User: The target is Ac29 from Alphabaculovirus.

Target sequence: MPALYKIYQKKEGERRRKLINQSQNDDLRRQLNEIMQIKKTLSIKIEHWERIKQITKDPREISEIERKLQCMRMEFLNFSTNKF

Starting nanobody, numbered sequentially: AVQLQASGGGFVQPGGSLRLSCAASGFTSGISKMGWFRQAPGKEREFVSAIFWGSGLSYYADSVKGRFTISRDNSKNTVYLQMNSLRAEDTATYYCAAKVNIVTSSGYIVEETYWGQGTQVTVSS

Backbone model:
């Protein structure tokens, strides 16, 4: 009967470890999904303004668009967490 | 130096609303985002909401989604937090924060965080 008890203990340890890993993985997936959605929205805004710049003729407007793009590119590169 | 002045806190009943303001002054160009944090007694400071300064994109902690709205006024260098459907658990000191990109003398870009003083929000029957 010692072998059955050891088998039971091993299965119980594996079950507990699996539940903890699933909870941690689910929380990490939510955080990564939120980060990915924000970065996707930023990239769409950047692409939009890049296209507007390509068809803009006034040099003053081009300079303003370049400033905006530079700012948004830094926002994209520096955003690595769903915290501040 | 950047100064952040938060205001608009007060006492309110559950279900009520408050609007916080945070005015930034003394900044050089380089603010990348502004946001709100809160801290209740005996708890760690927690993130509430942020808004990107360039894109205007905003995001929220799960606990406040659908109830709080962050916005900004470009002409006043001011960020706002509209807090609706307030609950007792929203009671905290609310802090405004700004992230600023600074170019060092060696050409590196470093990101610094500036904090304002808090404004108290109390939600009680």

Advisor: All structures and binding effects here are evaluated by computation, not measured.

User: I only have budget for candidates that improve binding. Does Leu57Asn/Tyr59Ala qualify? In the binder's CDR2, Leu57 rests on target Thr41 and Leu42, while Tyr59 touches target Ile38, Phe79 and Asn82 and hydrogen-bonds to the backbone of Lys83.

Advisor: It doesn't; predicted binding falls sharply, so the starting design remains the reference. No reliable bound arrangement emerges. Losing two substantial nonpolar surfaces probably hurts, though the swaps cannot be judged separately.

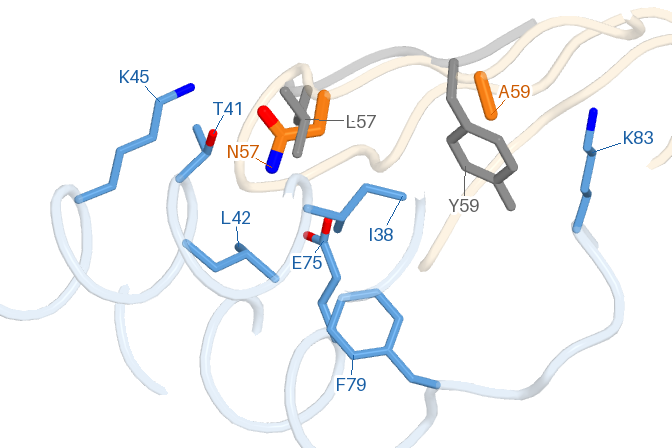
Leu57Asn/Tyr59Ala, with old side chains in gray, new ones in orange, and target residues including Ile38, Leu42 and Phe79 in blue. Each close-up shows one of several predicted models, with close polar atoms joined by dashes; some don't hold up in repeat predictions, and the text doesn't count them.

User: Binder Ser32, in CDR1, only grazes target Glu75. True or false: relative to the reference, Ser32Asp would favor binding.

Advisor: False; predicted binding is about the same, and the reference stands. Asp32 puts a negative charge near target Glu75, but any repulsion seems to matter little at this marginal contact.

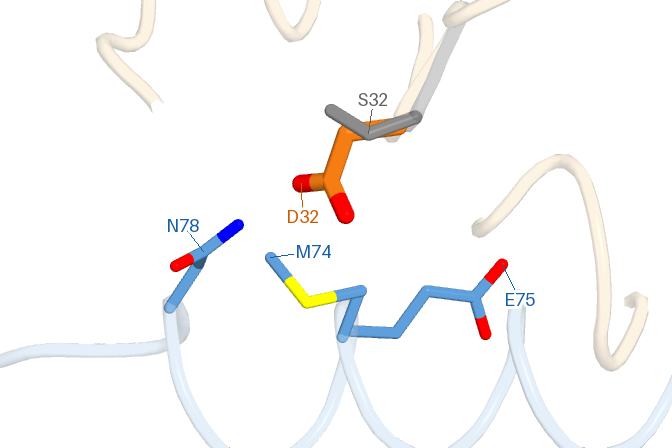
Ser32Asp beside target Met74, Glu75 and Asn78.

User: Would Leu57His, at the binder's contact with target Thr41 and Leu42, strengthen the grip?

Advisor: No, the modelled grip is far weaker, and the swap is dropped. The binder cannot be placed with confidence. Histidine's polar, flat ring is probably a poor substitute for an aliphatic side chain against this target helix.

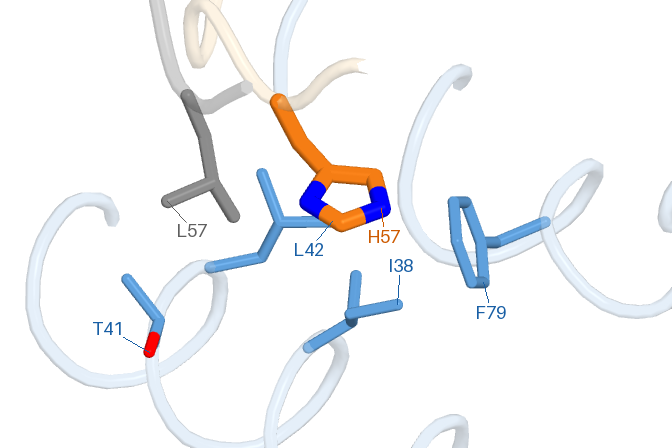
Leu57His with target Ile38, Thr41, Leu42 and Phe79.

User: Binder Ser55, in CDR2, touches target Met72 and hydrogen-bonds to Glu75 through both backbone and side chain. Binder Leu57 lies on target Thr41 and Leu42. What does Ser55Lys/Leu57Val do to binding?

Advisor: It greatly weakens predicted binding, so the reference holds. There is no dependable structure to inspect. Lysine may be too long for serine's place, and valine may fall short of leucine's partners.

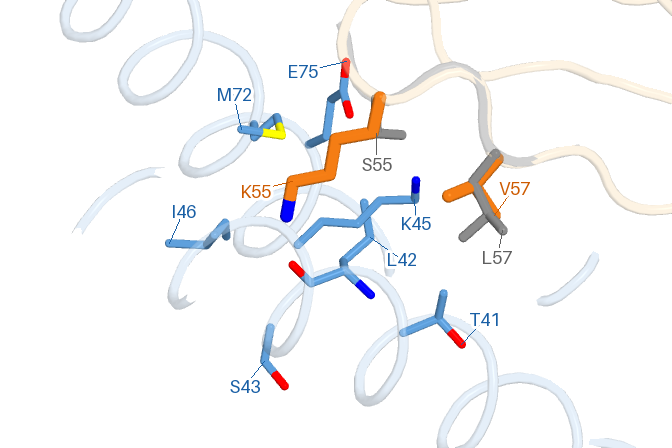
Ser55Lys/Leu57Val laid onto the earlier design's pose, near target Thr41, Leu42, Met72 and Glu75.

User: Binder Ser55 meets target Met72 and Glu75, whereas Ile109, in CDR3, has no consistent partner. Give a verdict on Ser55Thr/Ile109Val: tighter, looser, or the same?

Advisor: Looser, by prediction, and neither swap is kept. The binder's placement becomes uncertain. Threonine retains a hydroxyl, so its extra methyl may be the difficulty, but a contribution from Ile109Val cannot be excluded.

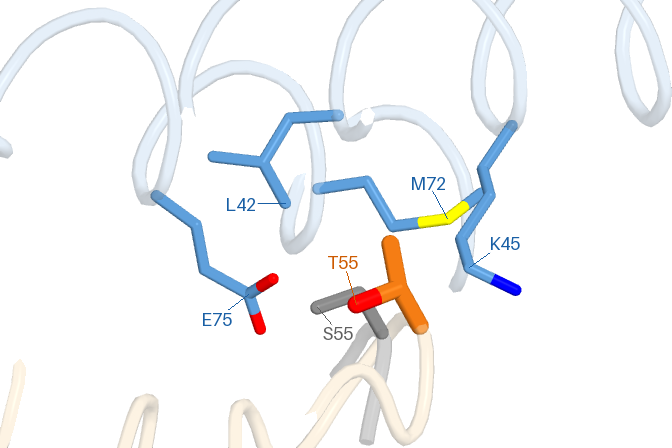
Ser55Thr among target Leu42, Lys45, Met72 and Glu75.

User: Binder Gly54, in CDR2, makes a backbone hydrogen bond to target Glu75. Does Gly54Thr qualify for my budget?

Advisor: It qualifies; predicted binding goes up, and this candidate becomes the reference. Thr54 keeps the backbone bond, adds a side-chain bond to target Glu75, and nestles against target Lys68, Cys71 and Met72. Binder Trp53 also gains a backbone bond to Glu75, and binder Leu57 reaches target Lys45. Threonine seems to fill vacant space while offering the carboxylate another donor.

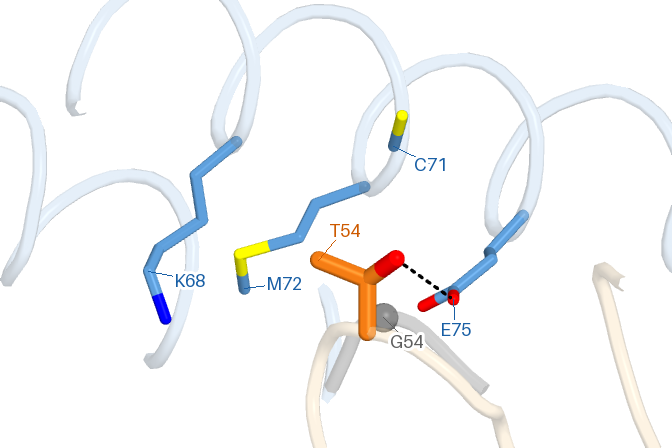
Gly54Thr with target Lys68, Cys71, Met72 and Glu75.

User: In the binder's CDR3, Glu111 brushes target Asn78, and Glu112 has no lasting contact. True or false: Glu111Gln/Glu112Lys would favor binding.

Advisor: False; it is predicted to disfavor binding, and the reference is unchanged. Gln111 settles against target Asn78, binder Thr113 picks up contact with target Phe84, and Lys112 finds no steady partner. These contacts don't explain the decline.

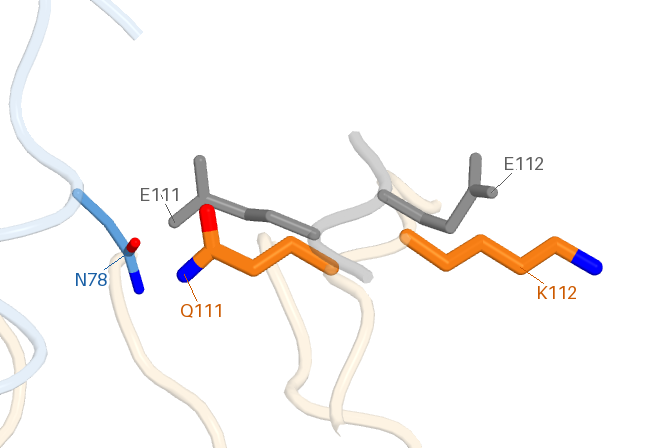
Glu111Gln/Glu112Lys shown with target Asn78.

User: Binder Ser55 engages target Met72 and Glu75, while binder Tyr59 now lies against target Ile38, Phe79 and Lys83, still bonding to that lysine's backbone. Would Ser55Gln/Tyr59Gly strengthen the grip?

Advisor: No, the computed grip weakens severely, and the candidate is set aside. No trustworthy complex is predicted. Glycine removes the whole aromatic side chain and glutamine may crowd position 55; either could be responsible.

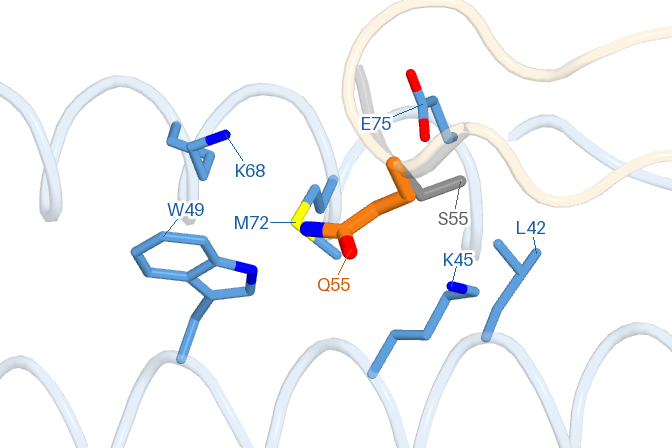
Ser55Gln overlaid on the earlier design's pose, with target Lys45, Met72 and Glu75.

User: Binder Leu57 touches target Thr41, Leu42 and Lys45, and binder Glu112 has no regular partner. What does Leu57Ile/Glu112Lys do to binding?

Advisor: It strengthens predicted binding, and both swaps join Gly54Thr in the reference. Ile57 meets the same three target residues, Lys112 remains unengaged, and binder Ser55 gains a backbone hydrogen bond to target Lys45. Isoleucine's branching may seat the loop better, but the charge reversal could also contribute.

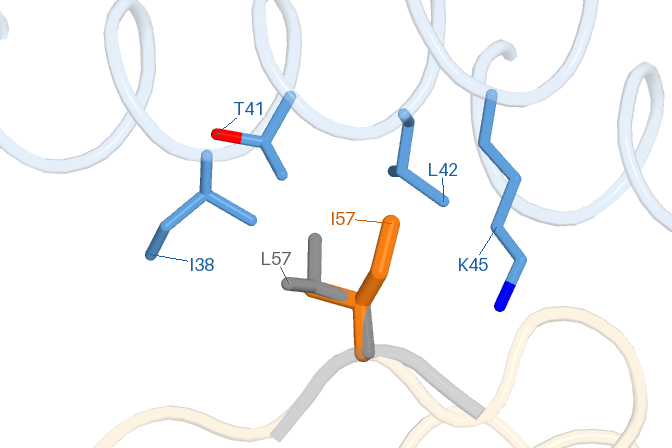
Leu57Ile beside target Ile38, Thr41, Leu42 and Lys45.

User: In CDR2, binder Phe52 contacts target Ile38, Leu42, Glu75 and Phe79. Binder Thr54 touches target Lys68, Cys71 and Met72 and bonds to Glu75. Your verdict on Phe52Trp/Thr54Ile: tighter, looser, or the same?

Advisor: Much looser in the prediction, so the reference stays. The new contacts cannot be read reliably. Tryptophan may be too bulky for phenylalanine's site, and isoleucine lacks threonine's hydroxyl.

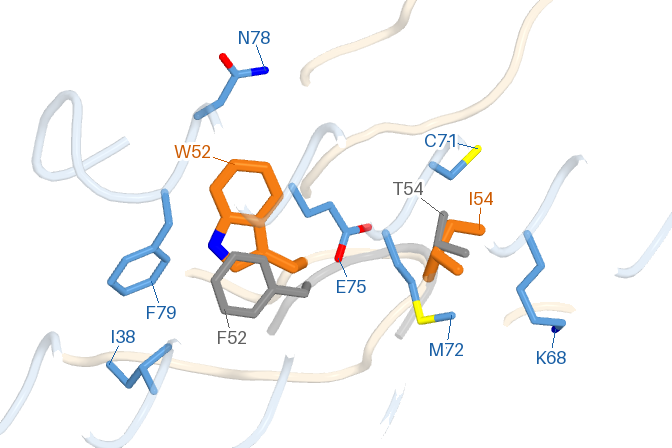
Phe52Trp/Thr54Ile with target Ile38, Cys71, Met72, Glu75 and Phe79.

User: Does Thr54Ile alone, at that same contact with target Lys68, Cys71, Met72 and Glu75, earn a place in my budget?

Advisor: It doesn't; expected binding drops steeply, and threonine stays. Ile54 retains only its contact with target Cys71 and its backbone bond to Glu75, while binder Trp53 loses its own bond to Glu75. Since even glycine is tolerated here, the missing hydroxyl is probably only part of the problem: the extra bulk may displace the loop.

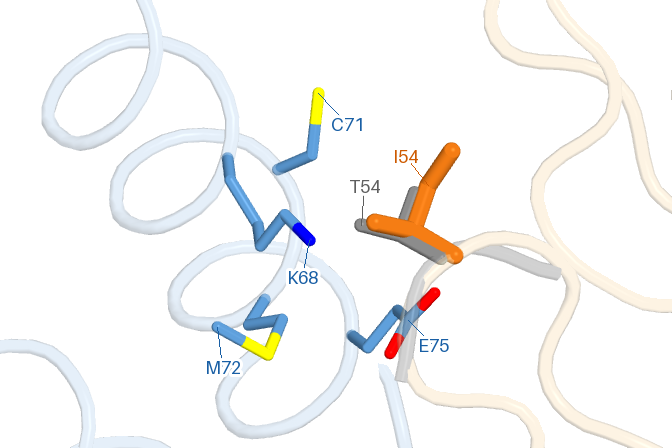
Thr54Ile among target Lys68, Cys71, Met72 and Glu75.

User: Binder Lys33, in CDR1, leans on target Phe84, and binder Phe52 on target Ile38, Leu42, Glu75 and Phe79. True or false: Lys33Glu/Phe52Val would favor binding.

Advisor: False; it strongly disfavors modelled binding and is not kept. No convincing binding position is found. Valine may leave a cavity where the ring was, while glutamate may sit poorly beside the target's terminal phenylalanine.

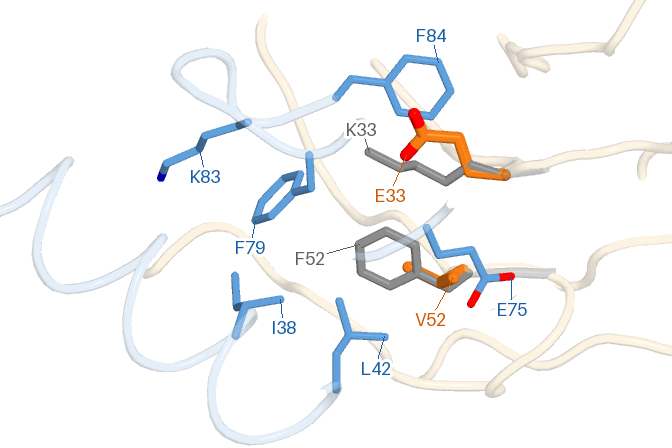
Lys33Glu/Phe52Val placed on the earlier design's pose, with target Ile38, Leu42, Phe79 and Phe84.

User: Binder Thr54 and Ser55 both touch target Met72 and bond to Glu75. Thr54 also meets target Lys68 and Cys71, and Ser55 bonds to target Lys45. Would Thr54Lys/Ser55Ile strengthen the grip?

Advisor: No, the predicted grip is much weaker, leaving the reference in place. The complex is too uncertain to describe. Although lysine could in principle pair with target Glu75, two larger side chains without hydroxyls probably disrupt the close hydrogen bonding around it.

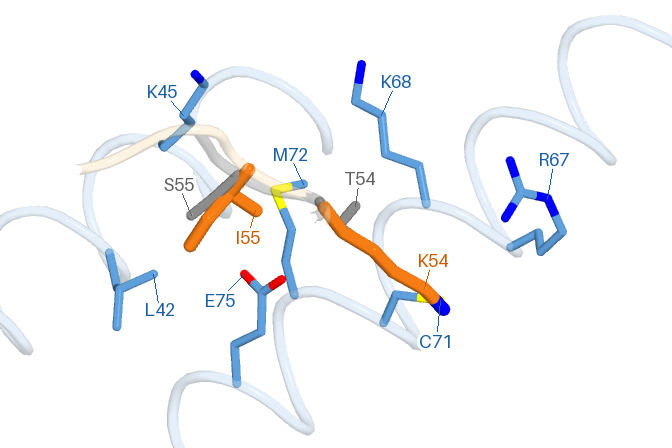
Thr54Lys/Ser55Ile laid onto the earlier design's pose, near target Lys45, Lys68, Met72 and Glu75.

User: Binder Met34, in CDR1, scarcely reaches target Phe84. Binder Tyr59 contacts target Ile38, Phe79 and Lys83, with a bond to the Lys83 backbone. Is Met34Leu/Tyr59Ile tighter, looser, or the same?

Advisor: Looser, as computed, so neither swap carries forward. Leu34 is just as marginal, and Ile59 keeps all three target neighbors but loses the hydrogen bond. That suggests tyrosine offers more than nonpolar bulk, although its swap is not isolated here.

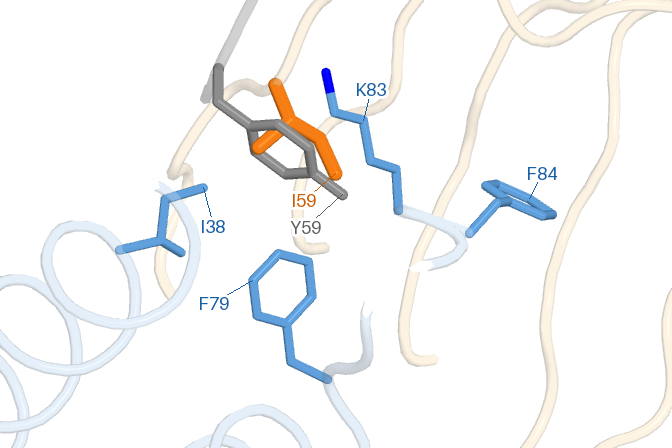
Tyr59Ile with target Ile38, Phe79, Lys83 and Phe84.

User: Binder Gly35, in CDR1, makes only glancing contact with target Phe84, while binder Tyr59 holds target Ile38, Phe79 and Lys83. Does Gly35Asn/Tyr59Ser qualify for the budget?

Advisor: It doesn't; predicted binding goes far down, and the reference is retained. The binder has no well-defined placement. Serine is probably too short to reproduce tyrosine's packing or hydrogen bond, and asparagine may not fit where glycine sits.

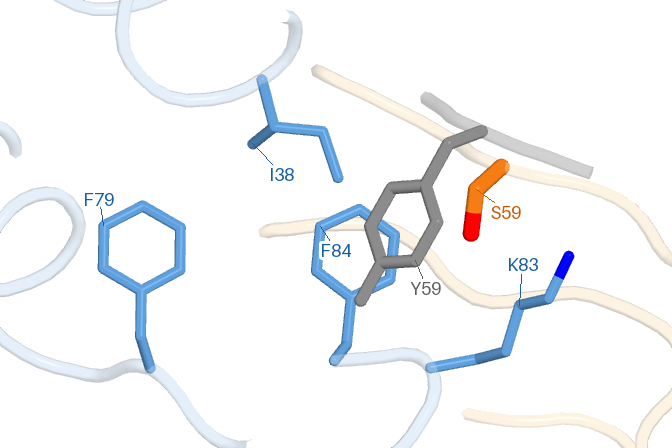
Tyr59Ser beside target Ile38, Phe79, Lys83 and Phe84.

User: Binder Phe52 sits against target Ile38, Leu42, Glu75 and Phe79, and binder Ile57 against target Thr41, Leu42 and Lys45. What does Phe52Lys/Ile57Asn do to binding?

Advisor: It weakens computed binding drastically, and the candidate is discarded. No credible bound structure results. Both swaps bring polar groups to a largely hydrophobic patch, where shedding their water would likely be costly.

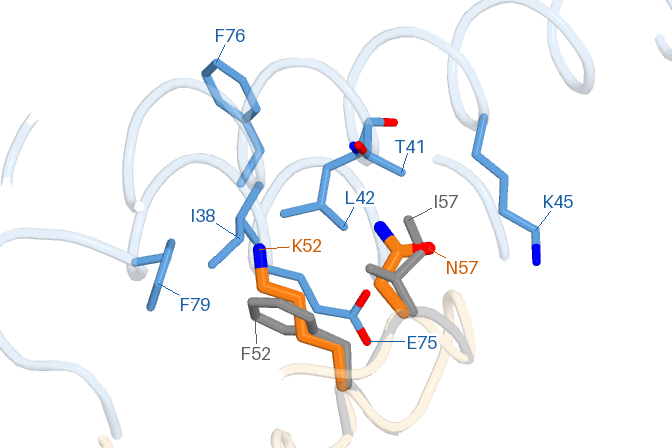
Phe52Lys/Ile57Asn overlaid on the earlier design's pose, with target Ile38, Thr41, Leu42 and Phe79.

User: Binder Ser32 and Glu111 lightly touch target Glu75 and Asn78, respectively. True or false: Ser32Asp/Glu111Gln would favor binding.

Advisor: True, according to the prediction, and this becomes the reference. Gln111 rests against target Asn78, while Asp32 sits near the like-charged target Glu75. Binder Asn101 gains a hydrogen bond to target Asn78, and binder Lys99 gains one to the backbone of target Phe84. Better seating of CDR3 may explain the gain. Yet Ser32Asp alone is neutral in the starting design, and Glu111Gln with Glu112Lys loses ground in an earlier reference, so the benefit appears to depend on context.

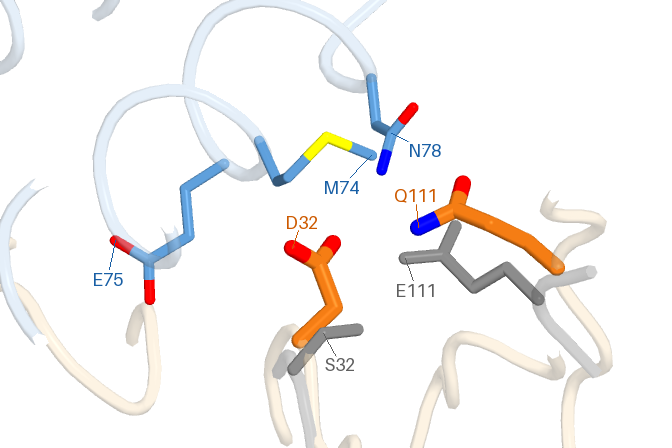
Ser32Asp/Glu111Gln with target Met74, Glu75 and Asn78.

User: Which design is best overall?

Advisor: The current reference, carrying Ser32Asp/Gly54Thr/Leu57Ile/Glu111Gln/Glu112Lys. Its predicted binding is far better than the starting design's, and its interface is modelled with confidence.

Its sequence: AVQLQASGGGFVQPGGSLRLSCAASGFTSGIDKMGWFRQAPGKEREFVSAIFWTSGISYYADSVKGRFTISRDNSKNTVYLQMNSLRAEDTATYYCAAKVNIVTSSGYIVQKTYWGQGTQVTVSS

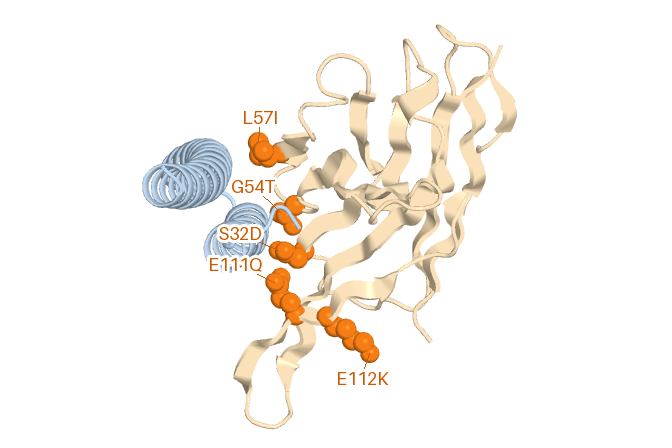
The whole final complex, with the target in pale blue, the binder in pale orange, and side chains that differ from the start as orange spheres.

User: What does this target want from a binder?

Advisor: The predictions favor a closely fitted CDR2. Target Glu75 takes backbone hydrogen bonds from binder residues 53 to 55, and small hydroxyl-bearing side chains do best there: threonine at 54, the one swap that helps on its own, and serine at 55. Alongside, target Ile38, Leu42 and Phe79 favor hydrophobic partners: phenylalanine at binder position 52, isoleucine or leucine at 57, and tyrosine at 59, whose hydroxyl also reaches the backbone of target Lys83.

Target Phe84 is cradled by binder Lys33, Phe37, Phe47, Ala50, Ala97 and Lys99, though no candidate tests those positions singly. Target Asn78 pairs with neutral amides at binder positions 101 and 111.

The predictions argue against bulkier residues at binder positions 54 and 55, polar ones at 57, and replacing the aromatics at 52 and 59, with the caution that most of this evidence comes from paired swaps.